Editing an antibody against a Microgenomates nuclease domain

The target was the Phage-Barnase-EndoU-ColicinE5/D-RelE like nuclease 2 domain-containing protein from the Microgenomates group, possibly just one domain of it.

Target sequence: MLLAKVISKNKVTIRLTHERWYHISSSHLEIDPDDYKSVMNTVANPDIILKGDQGELLAVRKKAGKKVWIVVPYKELGKVDGFVLTAYLTTDSSWLFKKEIIWNRE

Starting heavy and light variable domains, each numbered sequentially: VH: DVKLVESGGGLVKLGGSLKLSCAASGFTSRYYNESWVRQTPEKRLELVATIFYVGSGTYHPDTMKGRFTISRDNAKNTLYLQMSSLKSEDTALYYCARMYIRKIAAAEYWGQGTTLTVSS VL: DVVMTQTPLSLPVSLGDPASISCRSSQSQDPYDDITYLHWYLQKPGQSPKLLIYKVSNRFSGVPDKFSGSGSGTDFTLKISRVEAEDQGVYFCSQMLNGSITFGGGTKLEIK

The two are predicted to dock like this:
Amino acid sequence: MLLAKVISKNKVTIRLTHERWYHISSSHLEIDPDDYKSVMNTVANPDIILKGDQGELLAVRKKAGKKVWIVVPYKELGKVDGFVLTAYLTTDSSWLFKKEIIWNRE
Amino acid sequence: DVKLVESGGGLVKLGGSLKLSCAASGFTSRYYNESWVRQTPEKRLELVATIFYVGSGTYHPDTMKGRFTISRDNAKNTLYLQMSSLKSEDTALYYCARMYIRKIAAAEYWGQGTTLTVSS
Amino acid sequence: DVVMTQTPLSLPVSLGDPASISCRSSQSQDPYDDITYLHWYLQKPGQSPKLLIYKVSNRFSGVPDKFSGSGSGTDFTLKISRVEAEDQGVYFCSQMLNGSITFGGGTKLEIK
């Protein structure tokens, strides 16, 4: 069941399902349950995209004026379809930015 | 005190229609996914439909698709199940249940159920 | 479709003895998820189901510590350390996968 979709930096449609949003809401209590659009905006307009350890992509955006990052793991299933895996906030940038950079803002 | 109360069950002929209601009271949060779950005469529990707290998203198992429609009236704090083309296997006790979306994500609250009997 | 298989279907137990109920899922949770949405309910005669254990091993509020849940992958267990008369009823496991909720067939626990 589709809740939202956006276009990734690779021009792939990335879906957020109601089931994935339920998972995020129940497992990552720091994520605002009324603000799935912020999660999707991170996929569409990240500050950086990192390579995850299991073949996923990590869209990352820094929250303005804070040492807090929103991280949205997602997968691309070829060139036309993809989906959000989860989302969380972190304050620990050191482990995150050791990962391989796939894309960054110029 | 939180409470869920189902109503609208009864005796219906094959091919008939019926609308079930579930009135909610005492809840202070809107962050619940809401489901209809039925218990067959054999005591098996089956999901009938779910409505999500955000948007108008709903889920129906394939066996219910096209015959049952879940809906919600937030102003009345009432959940509905519109049933049509009723079959003998739809005879069951119908519960409404609420699943808080934060942390637990399981059916914390159940009503007492309302019985639907489908006769030939 | 996910199928949840509970064993045993009937569990006669002597008062004060331990009990163990198995629940097996036909599908495992997505490997990327670190959370398994497997829950246990007790339905006493004439009552609605009541939540006992959520997310495999977490006791719901007010549930005595004689109830414990464990498991991973496709195999899960509910244990009762000392069965009392008030523990009689039908135990159901359930799993949420891909937006759907599937229940096991139930285990009827009775004092023999």

Every structure and outcome here came from a model's prediction, and none from an experiment.

Step 1. We began with light G99F, in CDR-L3, where the glycine only grazed target Glu19. Carrying this edit, the antibody was predicted to bind more weakly than its parent, the best design so far, so the parent stayed. The new ring lay against target Met1, His18, Glu19 and Tyr22. Those extra contacts did not explain the decline, though a rigid ring may have fitted awkwardly.

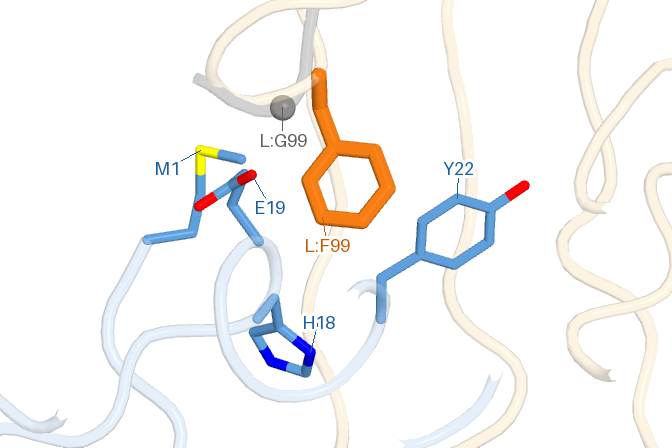
Light G99F beside target Met1, His18, Glu19 and Tyr22, with the old side chain gray, the new one orange and target residues blue. Throughout, dashed lines are the polar contacts of just the one model drawn; the text follows the consensus of the predictions, so the two can differ.

Step 2. Next came heavy N33L with light Y32W. Heavy Asn33 brushed target Tyr22, while light Tyr32, in CDR-L1, rested on target Glu56, Pro73 and Leu85. For this variant, predicted affinity fell sharply, and we kept the parent. No reliable pose emerged. Tryptophan may have been too bulky for the tyrosine's site, but either edit could have been responsible.

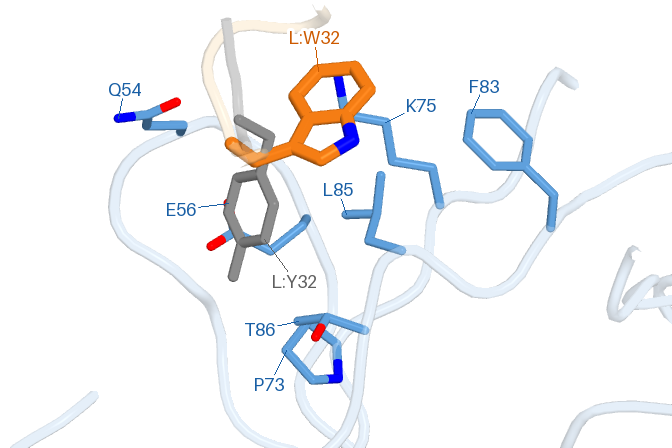
Light Y32W, laid onto the parent's pose, near target Glu56, Pro73 and Leu85.

Step 3. Heavy Y53V was paired with light Y37F. Heavy Tyr53 sat against target Trp21 and Pro33, hydrogen bonding to the former and to the latter's backbone. Light Tyr37 hydrogen bonded to target His23, Ser26 and Ser27. The thing to know about this pair is that it weakened the modelled interaction and was dropped. The pose shifted, leaving heavy Val53 just reaching target Asp34 and light Phe37 against target Glu19 and Tyr22. Losing both hydroxyls plausibly loosened the hold on this polar helix.

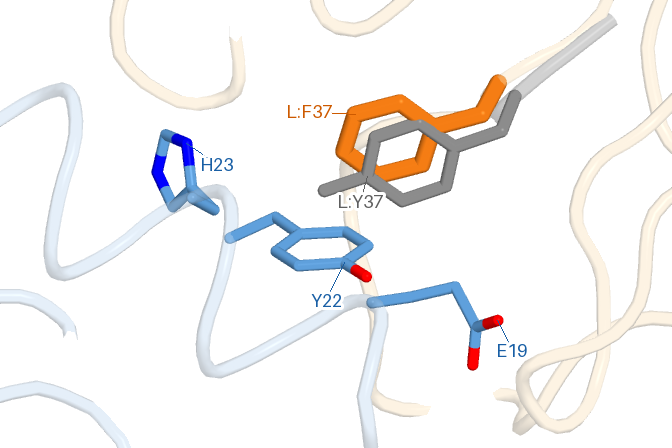
Light Y37F near target Glu19, Tyr22 and His23, with the parent laid onto the new pose.

Step 4. Then we had heavy Y31I and heavy F52N. The tyrosine covered target Pro33 and Asp34 and hydrogen bonded to the aspartate, while the phenylalanine leaned on target His18. With these edits, the antibody was expected to be a far weaker binder, and the parent stood. The model could not place it convincingly. Two aromatic surfaces and a hydroxyl had gone together, so their separate costs were unknown.

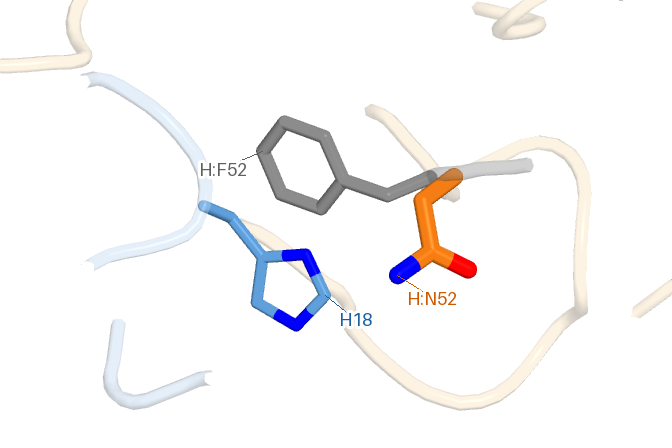
Heavy F52N, laid onto the parent's pose, beside target His18.

Step 5. Heavy K103R came with light D34P. The lysine, in CDR-H3, touched target Leu29 and made a backbone hydrogen bond with target Ser26. The aspartate skimmed target His23. Computed affinity declined, so neither edit was kept. Heavy Arg103 found no lasting contact, light Pro34 grazed target Arg20, and light Tyr37 lost its bonds to target His23 and Ser26. Proline restricts the backbone and may have reshaped CDR-L1, though the arginine could also have contributed.

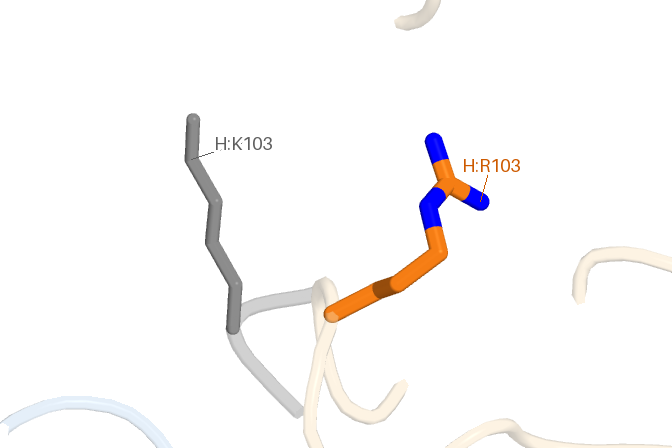
Heavy K103R, with the parent laid onto the new pose and no target residue close enough to draw.

Step 6. Here heavy N33K accompanied light Y32W, again replacing the asparagine near target Tyr22 and the tyrosine on target Glu56, Pro73 and Leu85. The pair greatly weakened the predicted interaction and was discarded. There was no dependable pose to inspect. Since steps 2 and 6 both changed the same two positions, neither position could be singled out.

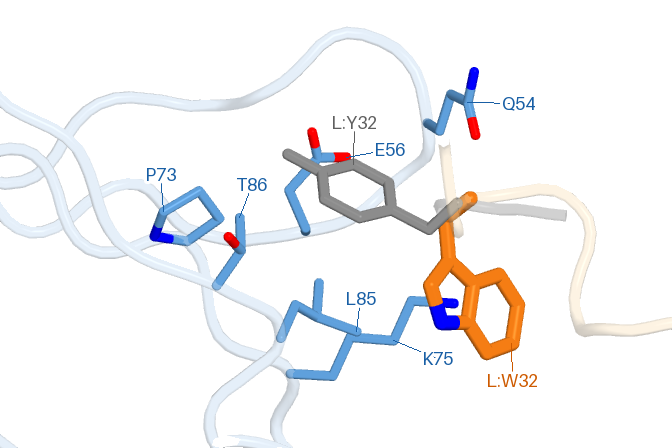
Light Y32W, laid onto the parent's pose, near target Gln54, Glu56, Pro73 and Leu85.

Step 7. This step joined heavy N33L to heavy V54I. The asparagine lightly touched target Tyr22, and the valine, in CDR-H2, nestled against target Leu3 and Tyr36. Carrying both, the antibody was expected to bind much more weakly, and the parent remained. Again the pose was unresolved. Every replacement of heavy Asn33 had now accompanied a large loss, suggesting a need for a small polar residue, although it was never edited alone.

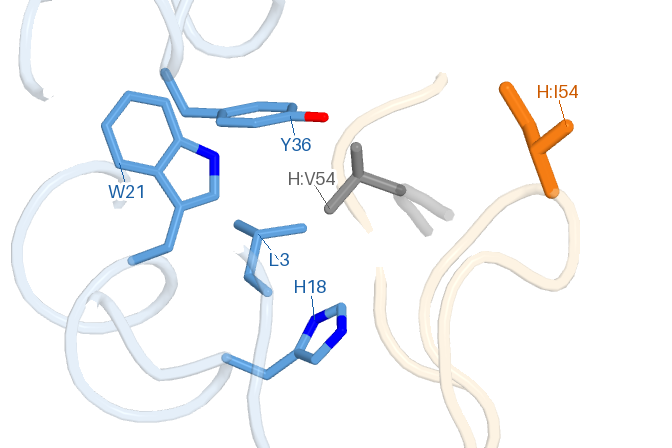
Heavy V54I, laid onto the parent's pose, among target Leu3, His18, Trp21 and Tyr36.

Step 8. Heavy Y53N was combined with light G99K, changing the tyrosine bonded to target Trp21 and Pro33 and the glycine beside target Glu19. For this variant, modelled affinity dropped steeply, and we set it aside. No trustworthy complex formed. Asparagine, like valine earlier, probably lacked the tyrosine's reach and flat surface, but the lysine's share was unknown.

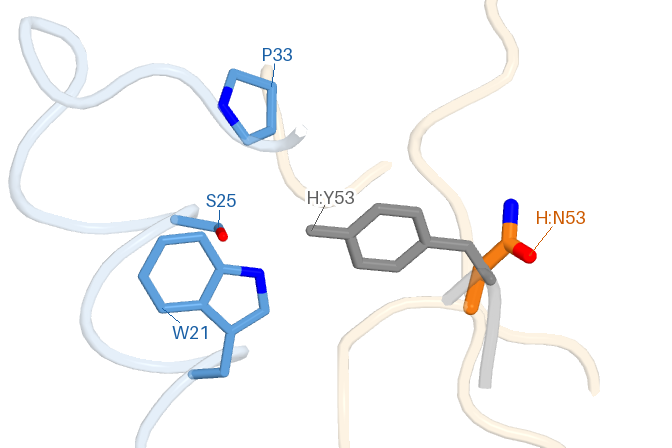
Heavy Y53N, laid onto the parent's pose, near target Trp21, Ser25 and Pro33.

Step 9. Next were heavy A106P and light Y32E. The alanine made only glancing contact with target Tyr22, and the tyrosine lay over target Glu56, Pro73 and Leu85. Together the edits severely weakened the predicted interaction, leaving the parent in place. Without a credible pose, we could only speculate: the glutamate may have repelled target Glu56, or the proline may have distorted CDR-H3.

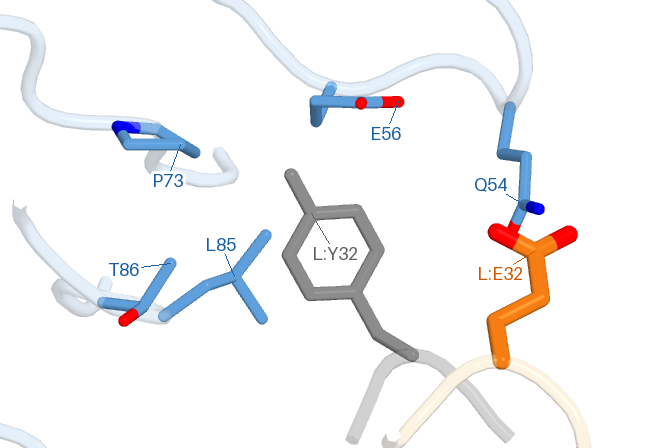
Light Y32E, laid onto the parent's pose, near target Glu56, Pro73 and Leu85.

Step 10. Light G99L, on its own, replaced the glycine at the edge of target Glu19. Carrying it, the antibody was predicted to be a stronger binder, and it became the parent. The leucine settled against target His18 and Glu19, and heavy Ile101 gained contact with target Ser26, although some contacts elsewhere lapsed. A moderately sized, flexible hydrocarbon apparently filled this space more comfortably than phenylalanine had.

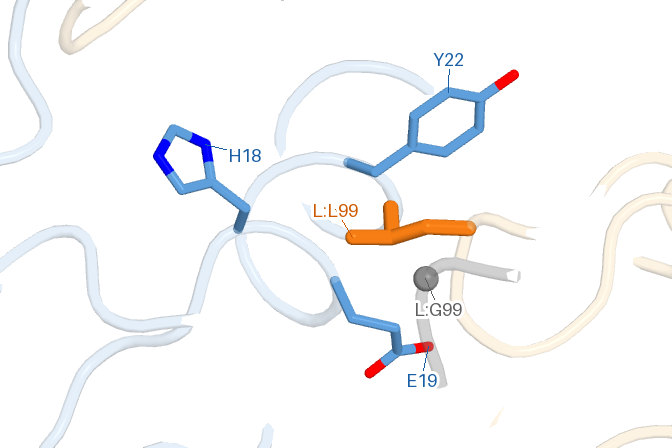
Light G99L beside target His18, Glu19 and Tyr22.

Step 11. Heavy G55E arrived with light D33L. The glycine scarcely reached target Leu3 and His18. The aspartate formed a salt bridge with target Arg20 but sat near the like-charged target Glu19. Predicted affinity improved, and both edits were carried forward. Heavy Glu55 lay along target Leu3 and Tyr36, hydrogen bonding to the tyrosine. Light Leu33 met target His23, light Asp30 took over the salt bridge, and light Tyr32 gained a hydrogen bond to target Glu56. Added contact and relieved repulsion could both have helped.

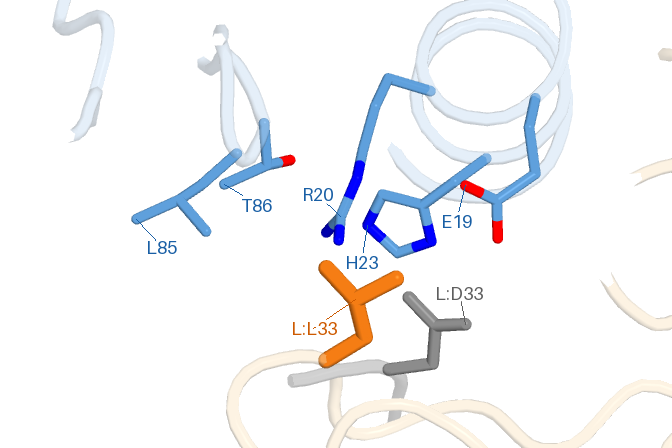
Light D33L near target Glu19, Arg20 and His23.

Step 12. We then had heavy E55V and light N98H. The glutamate held target Leu3 and Tyr36, while the asparagine brushed target Glu19. This pair greatly weakened the computed interaction and was not retained. Heavy Val55 touched only target Leu3, and the backbone of light His98 bonded to target Glu19. Light Tyr32 traded target Glu56 for Lys75. Losing the bond to target Tyr36 may have mattered, but that edit was not isolated.

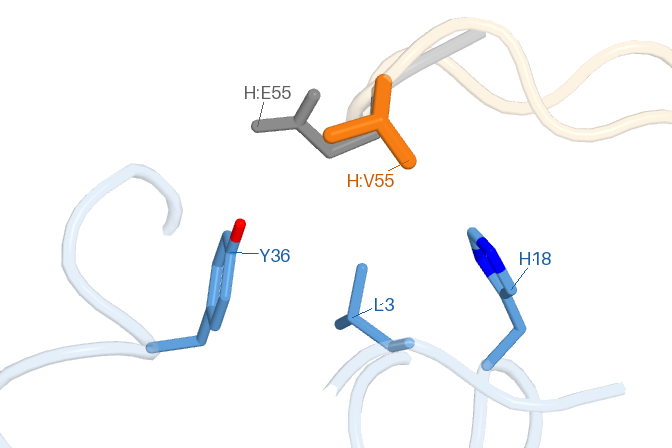
Heavy E55V near target Leu3, His18 and Tyr36.

Step 13. Heavy K103R was paired with light Y32I. In this parent the lysine had its backbone bond to target Ser26, and the tyrosine spanned target Gln54, Glu56, Pro73 and Leu85, hydrogen bonding to the glutamate. So edited, the antibody was predicted to bind more weakly, and the parent stayed. Heavy Arg103 only skimmed target Ser26 and Leu29, and light Ile32 made no persistent contact. Isoleucine seemed too short to bridge the patch, though the arginine remained a suspect.

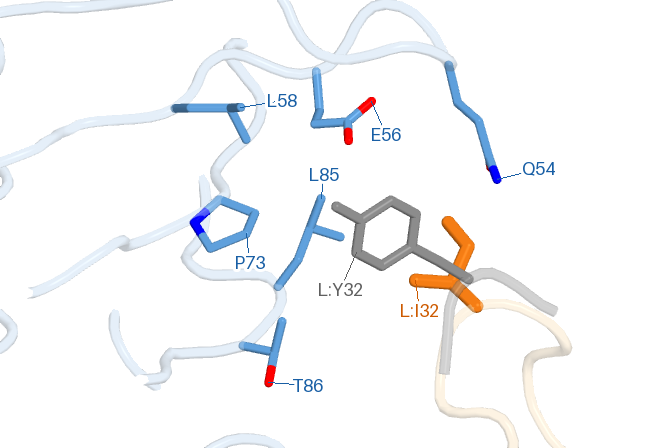
Light Y32I near target Gln54, Glu56, Pro73 and Leu85.

Step 14. Heavy Y31R replaced the CDR-H1 tyrosine that covered target Pro33 and hydrogen bonded to target Asp34. For this variant, predicted affinity declined, so we dropped it. The arginine touched the proline and formed a salt bridge with the aspartate, but heavy Arg30 lost that same bridge, and heavy Tyr53 lost its bonds to target Trp21 and Pro33. The new charge seemed to displace an existing pairing and unsettle its neighbors.

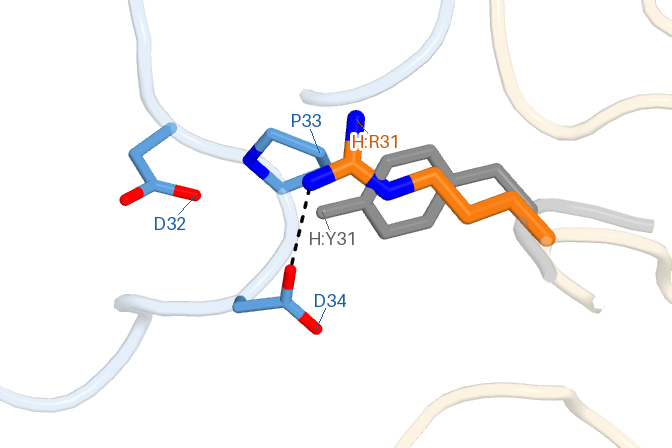
Heavy Y31R beside target Asp32, Pro33 and Asp34.

Step 15. Light L33Q changed the leucine resting on target His23. This edit weakened the modelled interaction, and the leucine was kept. Glutamine only grazed target Glu19, Arg20 and His23, while light Tyr32 lost hold of target Glu56 and Pro73. Glutamine is also uncharged, so the leucine's nonpolar surface probably mattered beyond simply avoiding repulsion.

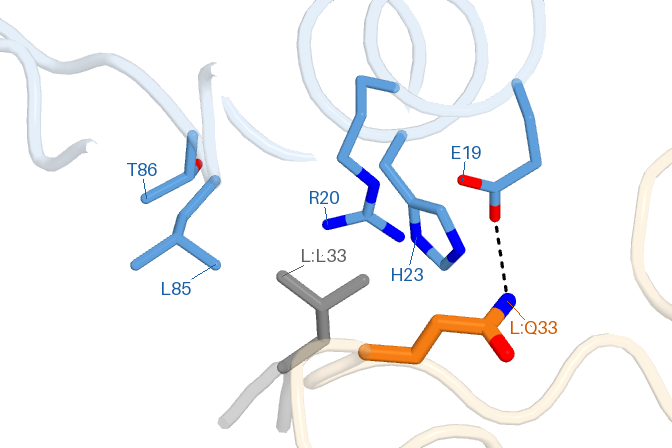
Light L33Q near target Glu19, Arg20 and His23.

Step 16. Heavy Y59F came with light I35V. The tyrosine had no consistent target contact, and the isoleucine in this parent leaned on target His23. Carrying both edits, the antibody was predicted to bind more strongly, and both were kept. Heavy Phe59 stayed clear of the target, while light Val35 merely brushed target His23 and Ser27. The contacts did not explain the gain.

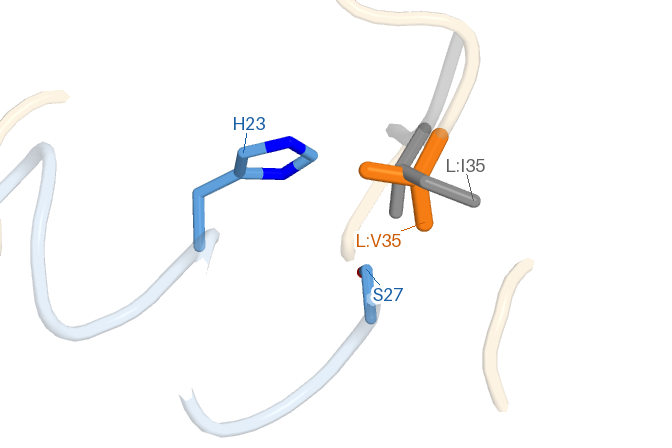
Light I35V near target His23 and Ser27.

That design was the best overall, with much stronger predicted binding than the start. It carried heavy G55E and Y59F, and light D33L, I35V and G99L.

Final sequences: VH: DVKLVESGGGLVKLGGSLKLSCAASGFTSRYYNESWVRQTPEKRLELVATIFYVESGTFHPDTMKGRFTISRDNAKNTLYLQMSSLKSEDTALYYCARMYIRKIAAAEYWGQGTTLTVSS VL: DVVMTQTPLSLPVSLGDPASISCRSSQSQDPYLDVTYLHWYLQKPGQSPKLLIYKVSNRFSGVPDKFSGSGSGTDFTLKISRVEAEDQGVYFCSQMLNLSITFGGGTKLEIK

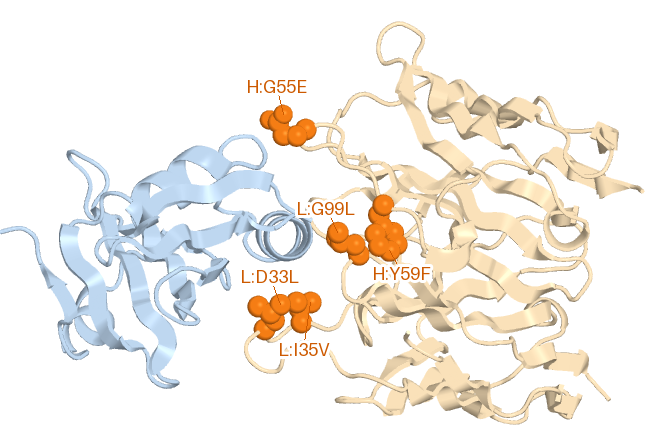
The final complex, with the target pale blue, the antibody pale orange and side chains that differ from the start as orange spheres.

So what did this target want? The predictions favored a close wrap around its helical stretch from His18 to Ser27. Heavy Ile101, heavy Ala105 and light Met96 supplied nonpolar surface against target Tyr22, while heavy Arg102 and light Lys55 bonded to the target's backbone. These positions went unedited, so only their contacts spoke for them.

Tyrosines offered both a ring and a hydroxyl: heavy Tyr31 at target Pro33 and Asp34, heavy Tyr53 at target Trp21 and Pro33, light Tyr32 around target Glu56, and light Tyr37 at target His23, Ser26 and Ser27. Every variant replacing one fared worse, though only heavy Tyr31 was tested alone. The predictions also favored leucine at light 99 and light 33 and, less certainly, glutamate at heavy 55 reaching target Tyr36. Heavy Arg30 and light Asp30 paired with target Asp34 and Arg20, respectively.

They disfavored phenylalanine at light 99, glutamine at light 33 and a competing arginine at heavy 31. On the weaker evidence of paired edits, they also argued against replacing heavy Asn33 or Lys103, or putting proline at heavy 106 or light 34.